Engineer: The target is the phosphocarrier protein of an unclassified Halanaerobium: MIEKKIKIKNNNFLRAHYVAEFVNKSISYKSNITIAFDKKEVNAKNIIEVMNLRLDIDNKIEIKASGEDEKTAVIELKAFVNDETKTTNN

The starting nanobody, numbered sequentially along its chain, is: QVQLVETGGGLVQAGGSLRLSCAASGNESKIYFYGWFRQAPGKQRELVAAIAKEVGPLYADSVKGRFTISRDNTKGSVYLQMNSLKPEDTAVYYCAAVEMEDEDHSSDYWGRGTQVTVSS

Structure prediction before any mutation:
């Protein structure tokens, strides 16, 4: 199991489009992937659970992956979350 | 562009049922999934049911076993069957359609909402 801590820098996780992209990317990995926030752990491949976290600026999360591609999954998902080019207004 | 129109809301007693309909029109070729959100006064919007292109229906734990989302591909309609309704289900329900293939645009399409009121 590999985990990475991330501080959310924008409000993208409040937008359904962004959450759908994140979840679809999570689904592409074979590993089990969870997001830990505020004593909750949710399945990163479940759009309802991720959307309803309502992650916002300065929220601190952990992305955890367990499986054969766990290192790749965590690295690429952290890069997805930190990608400033995905920060768009409505 | 996709336009969404919700119908089927109303007043119902606890334990009752309602069926919400969402008529979708326009170019749906880029839509990845449809969902039903709800928002009660003074509360944050929550996604309660979703149906995606390649994934079966998904539900929030609060409605699982009581609500059923479905889509009629022939008519382009999305439905939410709500059974065993509770007063806490009282909210404005919004149909939403979400694009995945247009990274340069924020393309979440929303209906105007339909009020569901569940009396005790």
């Amino acid at each position: 199991m590999i985990e990475k801590k991330i501080k959310i820098k924008n409000n993208n996780f409040l937008r359904a489009h962004y959450v759908a992209e994140f979840v679809n990317k999570s689904i592409s990995y074979k590993s089990n992937i969870t997001i830990a926030f505020d004593k909750k752990e949710v399945n990163a491949k479940n759009i309802i659970e991720v959307m309803n976290l309502r992650l916002d600026i300065d929220n601190k999360i952990e992305i955890k992956a367990s499986g054969e591609d766990e290192k790749t999954a965590v690295i690429e998902l952290k890069a997805f979350v930190n990608d400033e080019t995905k920060t768009t207004n409505n | 562009q996709v336009q969404l129109v919700e119908t089927g809301g109303g007043l119902v007693q606890a334990g009752g049922s309602l069926r919400l309909s969402c008529a979708a029109s326009g170019n749906e070729s880029k839509i990845y999934f449809y969902g039903w959100f709800r928002q009660a006064p003074g509360k944050q919007r929550e996604l309660v049911a979703a149906i995606a292109k390649e994934v079966g229906p998904l539900y929030a734990d609060s409605v699982k076993g009581r609500f059923t989302i479905s889509r009629d591909n022939t008519k382009g309609s999305v439905y939410l069957q709500m059974n065993s309704l509770k007063p806490e289900d009282t909210a404005v329900y919004y149909c939403a359609a979400v694009e995945m293939e247009d990274e340069d645009h924020s393309s979440d399409y929303w209906g105007r909402g339909t009020q569901v009121t569940v009396s005790s």

Analyst: All structures and binding outcomes discussed here are computed, not measured.

Engineer: What does Y32R+L58K, in the binder's CDR1 and CDR2, do?

Analyst: It is strongly disfavored by the calculation. In the starting design, binder Y32 hydrogen-bonds to target N24 and binder L58 rests against target I48. With both positions positively charged, the nanobody cannot be placed reliably, and either swap could be responsible. The starting design remains the template.

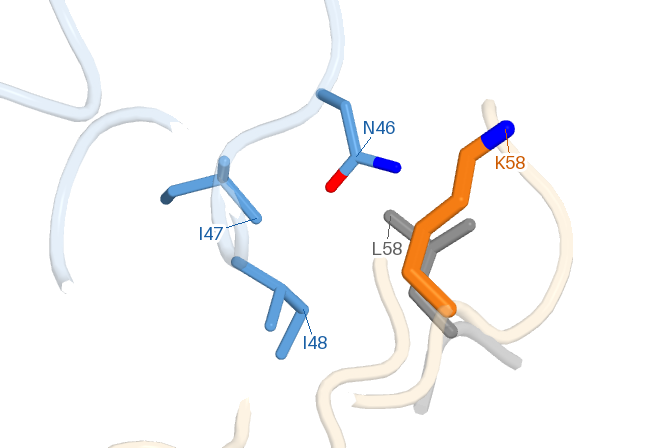
Binder swap L58K is shown near target N46, I47 and I48, with the old side chain gray, the new one orange and target residues blue. Dashes in these pictures mark polar contacts in a single prediction; the discussion ignores those that don't recur across predictions.

Engineer: And L58E+S106G, in CDR2 and CDR3?

Analyst: Predicted affinity is higher, so this becomes the template. Glutamate keeps the contact with target I48, plausibly through its methylene groups. Binder position 106 trades a faint contact with target N90 for one with H17, and binder F33 gains target M51. Neither swap can be credited alone.

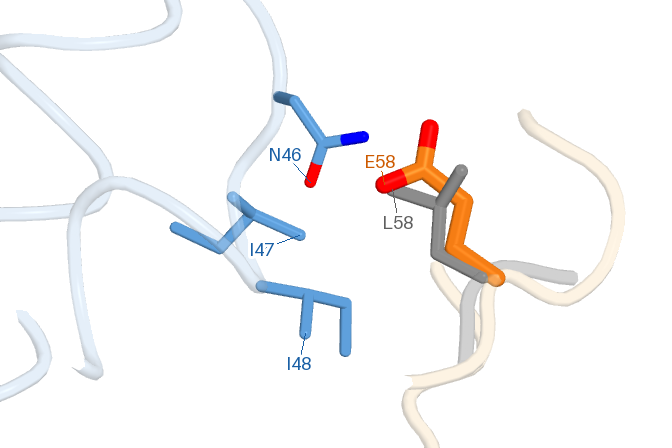
Binder swap L58E is shown beside target N46, I47 and I48.

Engineer: How about H105P+G106D in CDR3?

Analyst: The modelled interface deteriorates sharply. Binder H105 lies against target K86 in the template, and binder G106 grazes target H17. The variant has no dependable placement, perhaps because adding proline and removing glycine restricts the loop's shape.

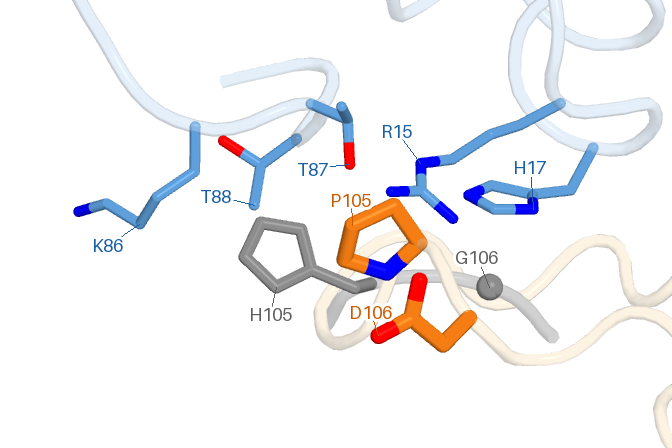
The H105P+G106D variant is laid onto the template's pose near target H17, K86 and T87.

Engineer: What happens with Y59F+D108A, in CDR2 and CDR3?

Analyst: Predicted affinity is much lower, with no convincing bound arrangement. Binder Y59 only brushes target I48, whereas binder D108 hydrogen-bonds to the backbone of target A16 and H17, and to the H17 side chain. Alanine cannot make those bonds, so it is the likelier cause.

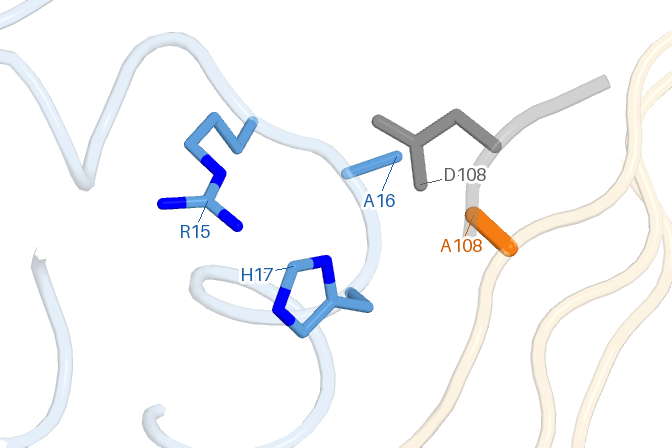
Binder swap D108A is shown with target R15, A16 and H17.

Engineer: What about E58F+M100V, in the same two loops?

Analyst: The pair is predicted to be deleterious. Phenylalanine spreads from target I48 onto N46 and I47, while the shorter valine keeps target E21 but loses A20. Broader contact at one position does not guarantee a better design overall.

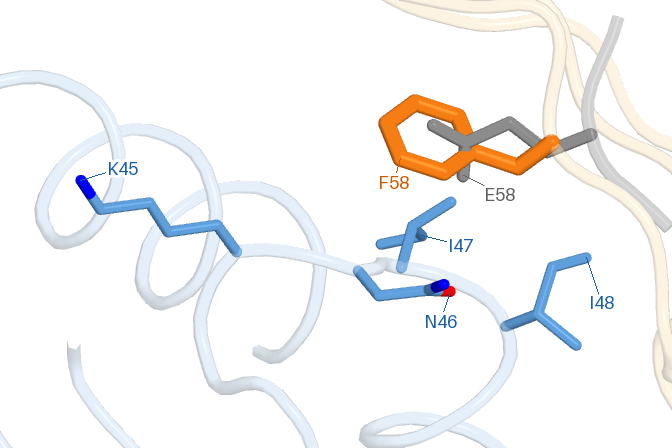
Binder swap E58F appears beside target N46, I47 and I48.

Engineer: How does A52L+V55Q+H105T fare?

Analyst: The modelled interface improves, and all three swaps enter the template. In CDR2, binder A52 and V55 have no consistent target partner. Leucine now reaches target I47, and glutamine skims target I27 and K45. Binder position 105 shifts from target K86 to T87. Added hydrophobic contact from leucine is a plausible contributor, though it is not isolated.

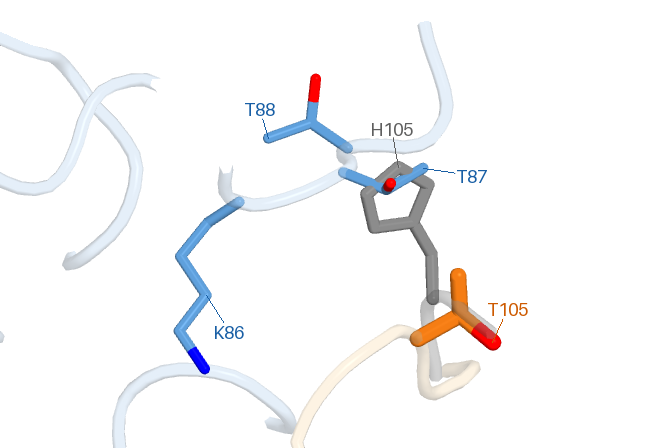
Binder swap H105T is shown with target K86, T87 and T88.

Engineer: And Y59M+M100K+D108L?

Analyst: The calculation strongly disfavors it and finds no trustworthy complex. Leucine removes the carboxylate that bonds to target A16 and H17. Lysine puts a charge where methionine lies along target A20, E21 and N24. Binder position 59, at the fringe of target I48, changes too, so the blame cannot be divided.

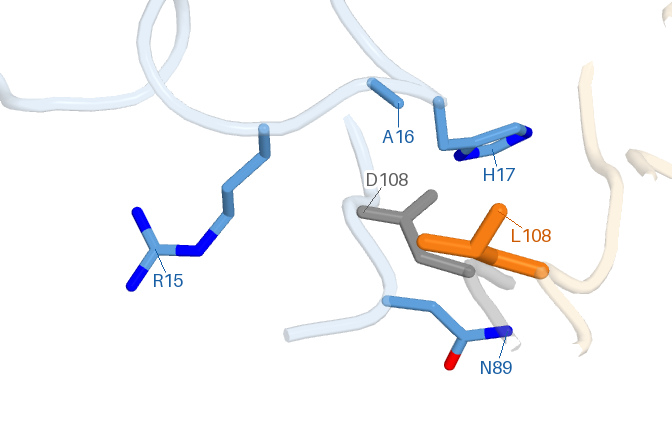
Binder swap D108L is shown among target R15, A16, H17 and N89.

Engineer: What does T105R do alone?

Analyst: It is predicted to be neutral, so the template keeps threonine. Arginine gives up target T87 without finding a stable partner. Binder Q55 and E58 gain contact with target I27 and I47 respectively, while binder M100 loses target A20. These shifts may offset one another.

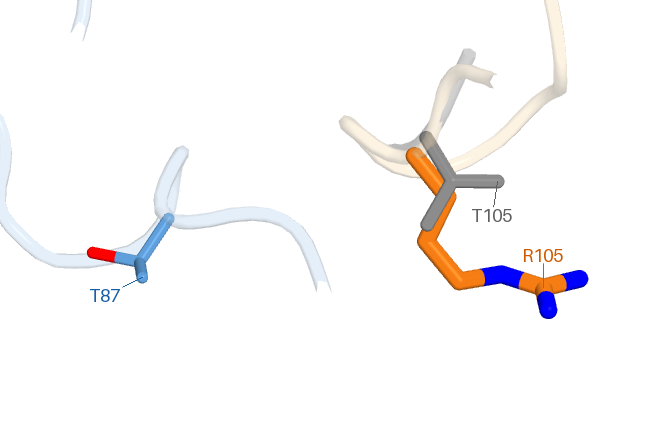
Binder swap T105R appears next to target T87.

Engineer: And its neighbor, G106N?

Analyst: Predicted affinity is essentially unchanged, and glycine stays. Glancing contacts with target H17 and N89 give way to an equally light one with R15, and binder M100 again loses target A20. Glycine therefore seems dispensable here.

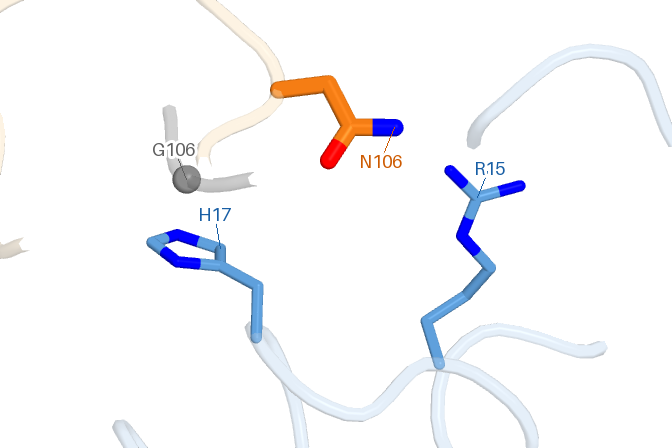
Binder swap G106N is shown near target R15 and H17.

Engineer: What comes of V98D+S107L in CDR3?

Analyst: It is predicted to be highly deleterious, and the binding geometry becomes uncertain. Binder V98 sits against target A16 and H17, while binder S107 only grazes target H17 and N89. Aspartate may be costly because it would partly bury a charge beside the patch already occupied by binder D108, though leucine could also contribute.

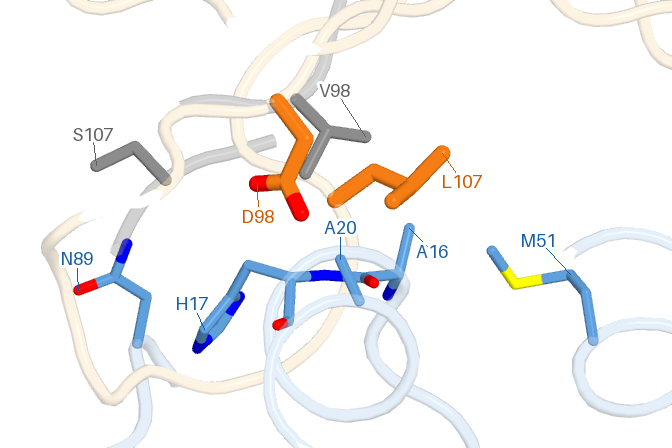
The V98D+S107L variant is overlaid on the template's pose near target A16, H17 and N89.

Engineer: What about D108M by itself?

Analyst: Predicted affinity is far lower, with no reliable placement. This isolates binder D108, since replacing it alone is enough. Target A16 and H17 lie at the start of a helix, where exposed backbone NH groups typically welcome a carboxylate. Methionine presumably cannot fill that capping role.

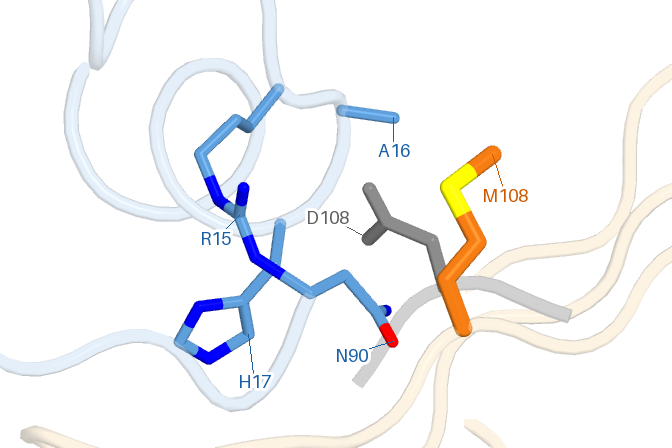
Binder swap D108M is shown with target R15, A16, H17 and N90.

Engineer: How does L52V+D108S compare with the template?

Analyst: The modelled interface deteriorates greatly. Valine scarcely reaches target I47, and serine loses the bonds to target A16 and H17, merely brushing N89. Binder F33 also loses target M51. New hydrogen bonds from binder Q44 to target R54 and from the binder's E99 backbone to target H17 do not compensate. A small polar group appears to be no substitute for aspartate.

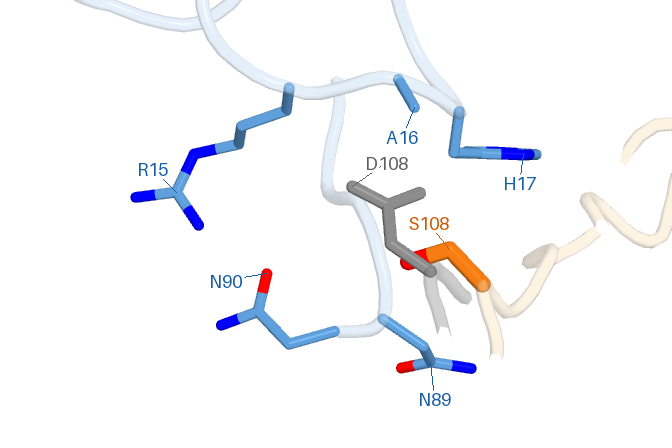
Binder swap D108S is shown near target A16, H17 and N89.

Engineer: And E58F+Y59M in CDR2?

Analyst: This variant is heavily disfavored by the calculation. Phenylalanine again covers target N46, I47 and I48, and methionine, like tyrosine, hardly meets I48. Binder Q44 gains a hydrogen bond to target R54, but binder F33, M100 and D108 lose target M51, A20 and the A16 backbone bond, respectively. The swaps may shift the whole nanobody at the expense of distant contacts.

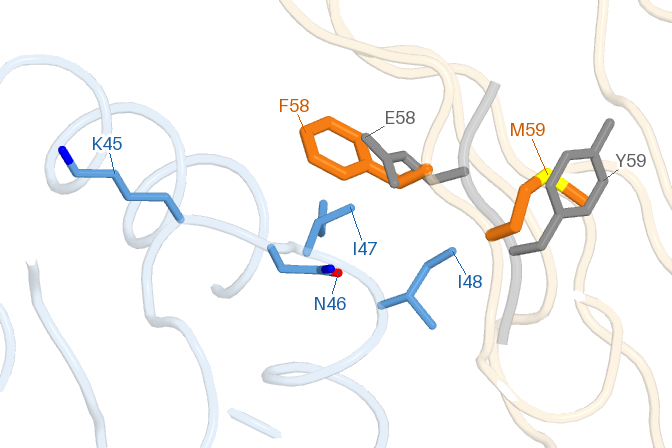
Binder swaps E58F+Y59M appear beside target K45, N46, I47 and I48.

Engineer: What does F33L+Y59F+D108G, with a swap in each CDR, do?

Analyst: The modelled interface deteriorates severely, and no credible bound arrangement emerges. In the template, binder F33 rests on target M51, binder Y59 brushes target I48, and binder D108 bonds to target A16 and H17. Glycine has no side chain to make those bonds, which could explain the result, though losing the aromatic ring beside target M51 may add to it.

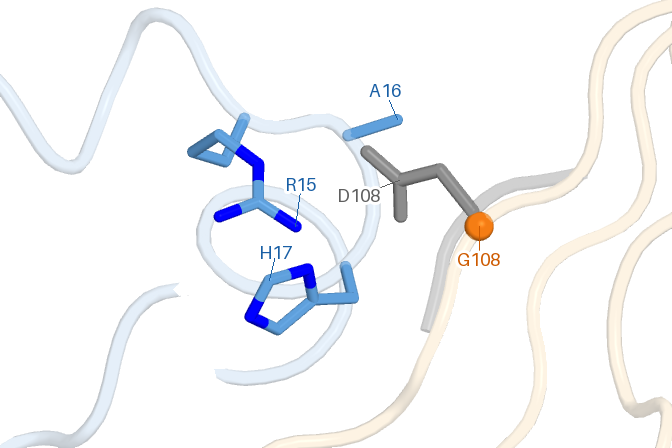
Binder swap D108G is shown near target R15, A16 and H17, with the variant laid onto the template's pose.

Engineer: What is the result for T105H+S107N+D108L?

Analyst: Much lower predicted affinity. Histidine loses target T87, and asparagine has no lasting partner. Leucine still touches target A16 but lacks aspartate's hydrogen bonds. Although binder E58 gains a bond to target N46, binder F33 and F37 leave target M51, and binder L52 leaves target I47. The disruption thus seems to spread from CDR3 to the hydrophobic patch.

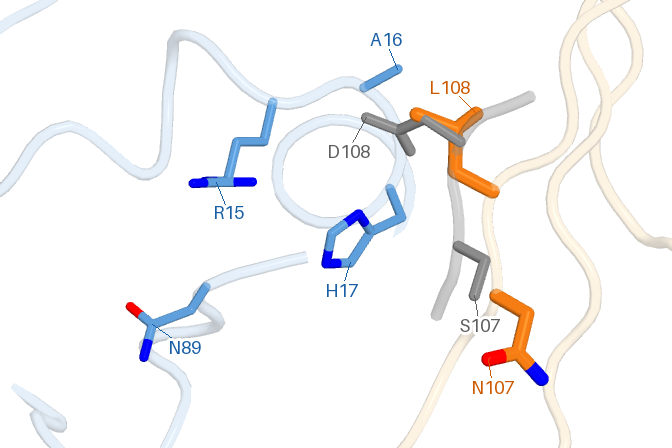
Binder swaps S107N+D108L are shown with target R15, A16, H17 and N89.

Engineer: How about A50I+D108Y?

Analyst: It is predicted to be severely deleterious, leaving no well-defined complex. Binder A50 in CDR2 lightly contacts target I48, and isoleucine might crowd that spot. Tyrosine replaces the compact carboxylate at target A16 and H17 with a bulky neutral ring, which could suffice to explain the result.

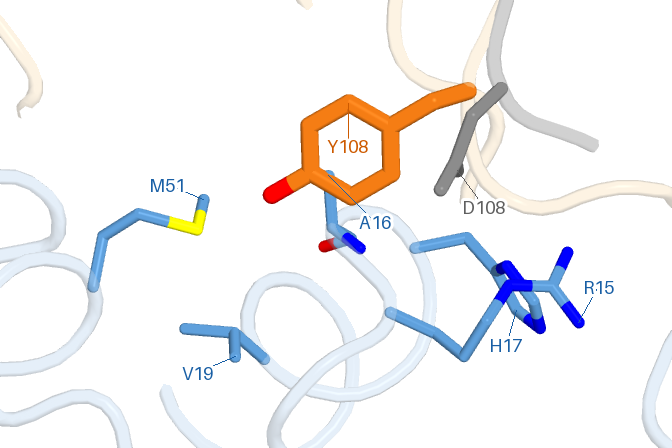
Binder swap D108Y appears near target R15, A16 and H17, with the variant overlaid on the template's pose.

Engineer: What does V98T do?

Analyst: It is favored by the calculation and becomes the template. Threonine resembles valine in shape and keeps the contacts with target A16 and H17 while adding a hydroxyl. Binder Y32 gains a hydrogen bond to the target's H17 backbone, binder L52 moves from target I47 to A20 and V23, and binder M100 loses target A20 and E21. No hydrogen bond to the target appears for the hydroxyl itself, so the benefit may come from this resettling.

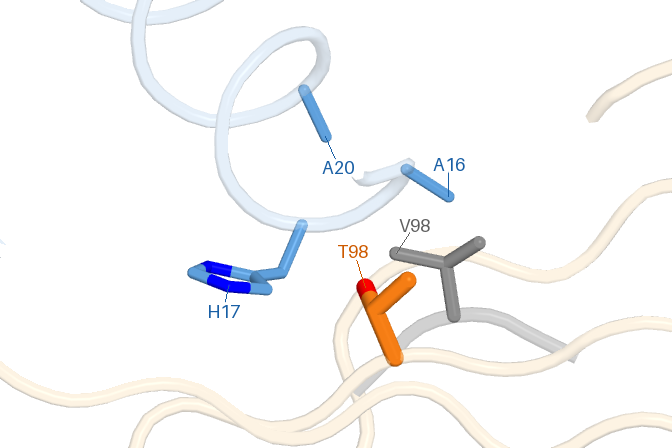
Binder swap V98T is shown against target A16, H17 and A20.

Engineer: And T98F+D108H?

Analyst: Predicted affinity is far lower, and no placement is dependable. In the template, both binder residues meet target A16 and H17, and the binder's D108 backbone also bonds to target N90. Two rings probably overfill this space, besides removing the negative charge.

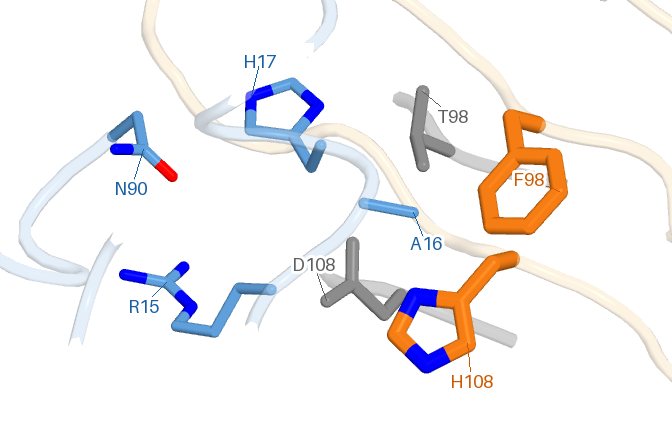
Binder swaps T98F+D108H are shown with target R15, A16, H17 and N90.

Engineer: What about L52M+Y59V+T98R?

Analyst: The calculation strongly disfavors it and cannot settle on a bound structure. Binder L52 fits against target A20, V23 and N24 in the template, and binder Y59 skims target I48. A long, charged arginine seems poorly suited to threonine's place at target A16 and H17, but the three effects cannot be separated.

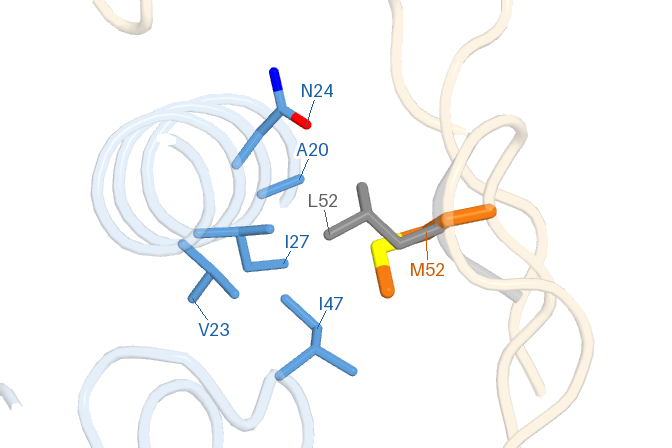
Binder swap L52M is shown near target A20, V23 and N24, with the variant laid onto the template's pose.

Engineer: Which design is best overall?

Analyst: The one carrying A52L+V55Q+L58E+V98T+H105T+S106G. Its predicted affinity is far higher than the starting design's, and its interface is modelled with confidence. Its sequence is: QVQLVETGGGLVQAGGSLRLSCAASGNESKIYFYGWFRQAPGKQRELVAAILKEQGPEYADSVKGRFTISRDNTKGSVYLQMNSLKPEDTAVYYCAATEMEDEDTGSDYWGRGTQVTVSS

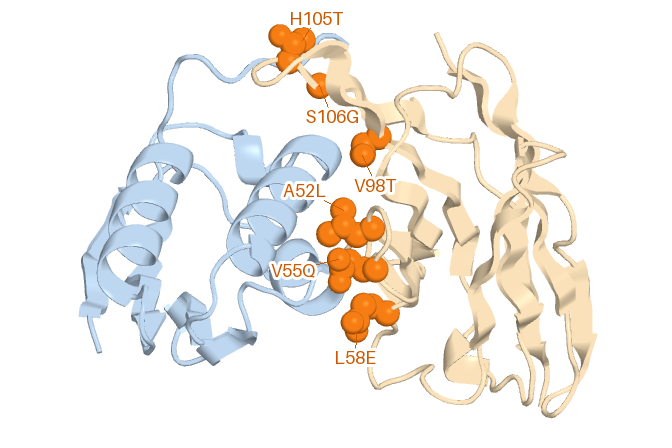
The whole final complex shows the target pale blue and the binder pale orange, with side chains that differ from the start as orange spheres.

Engineer: What does this target want from a binder?

Analyst: The predictions favor aspartate at binder position 108, bonded to target A16 and H17, with a small uncharged residue at binder position 98, preferably threonine. Binder F33, F37 and L47 supply hydrophobic cover for target I47, I48 and M51, while binder Y32 bonds to the target's H17 backbone. Leucine at binder position 52 and glutamate at 58 are favored, though neither is tried alone. Binder residues 103 to 106 follow the target's tail, largely through backbone hydrogen bonds, with a salt bridge from binder D104 to target K86, and binder positions 105 and 106 tolerate some variation.

Above all, the predictions argue against replacing binder D108. With less certainty, because those swaps come in combinations, they also disfavor bulk or charge at binder position 98, phenylalanine or lysine at 58, and proline at 105.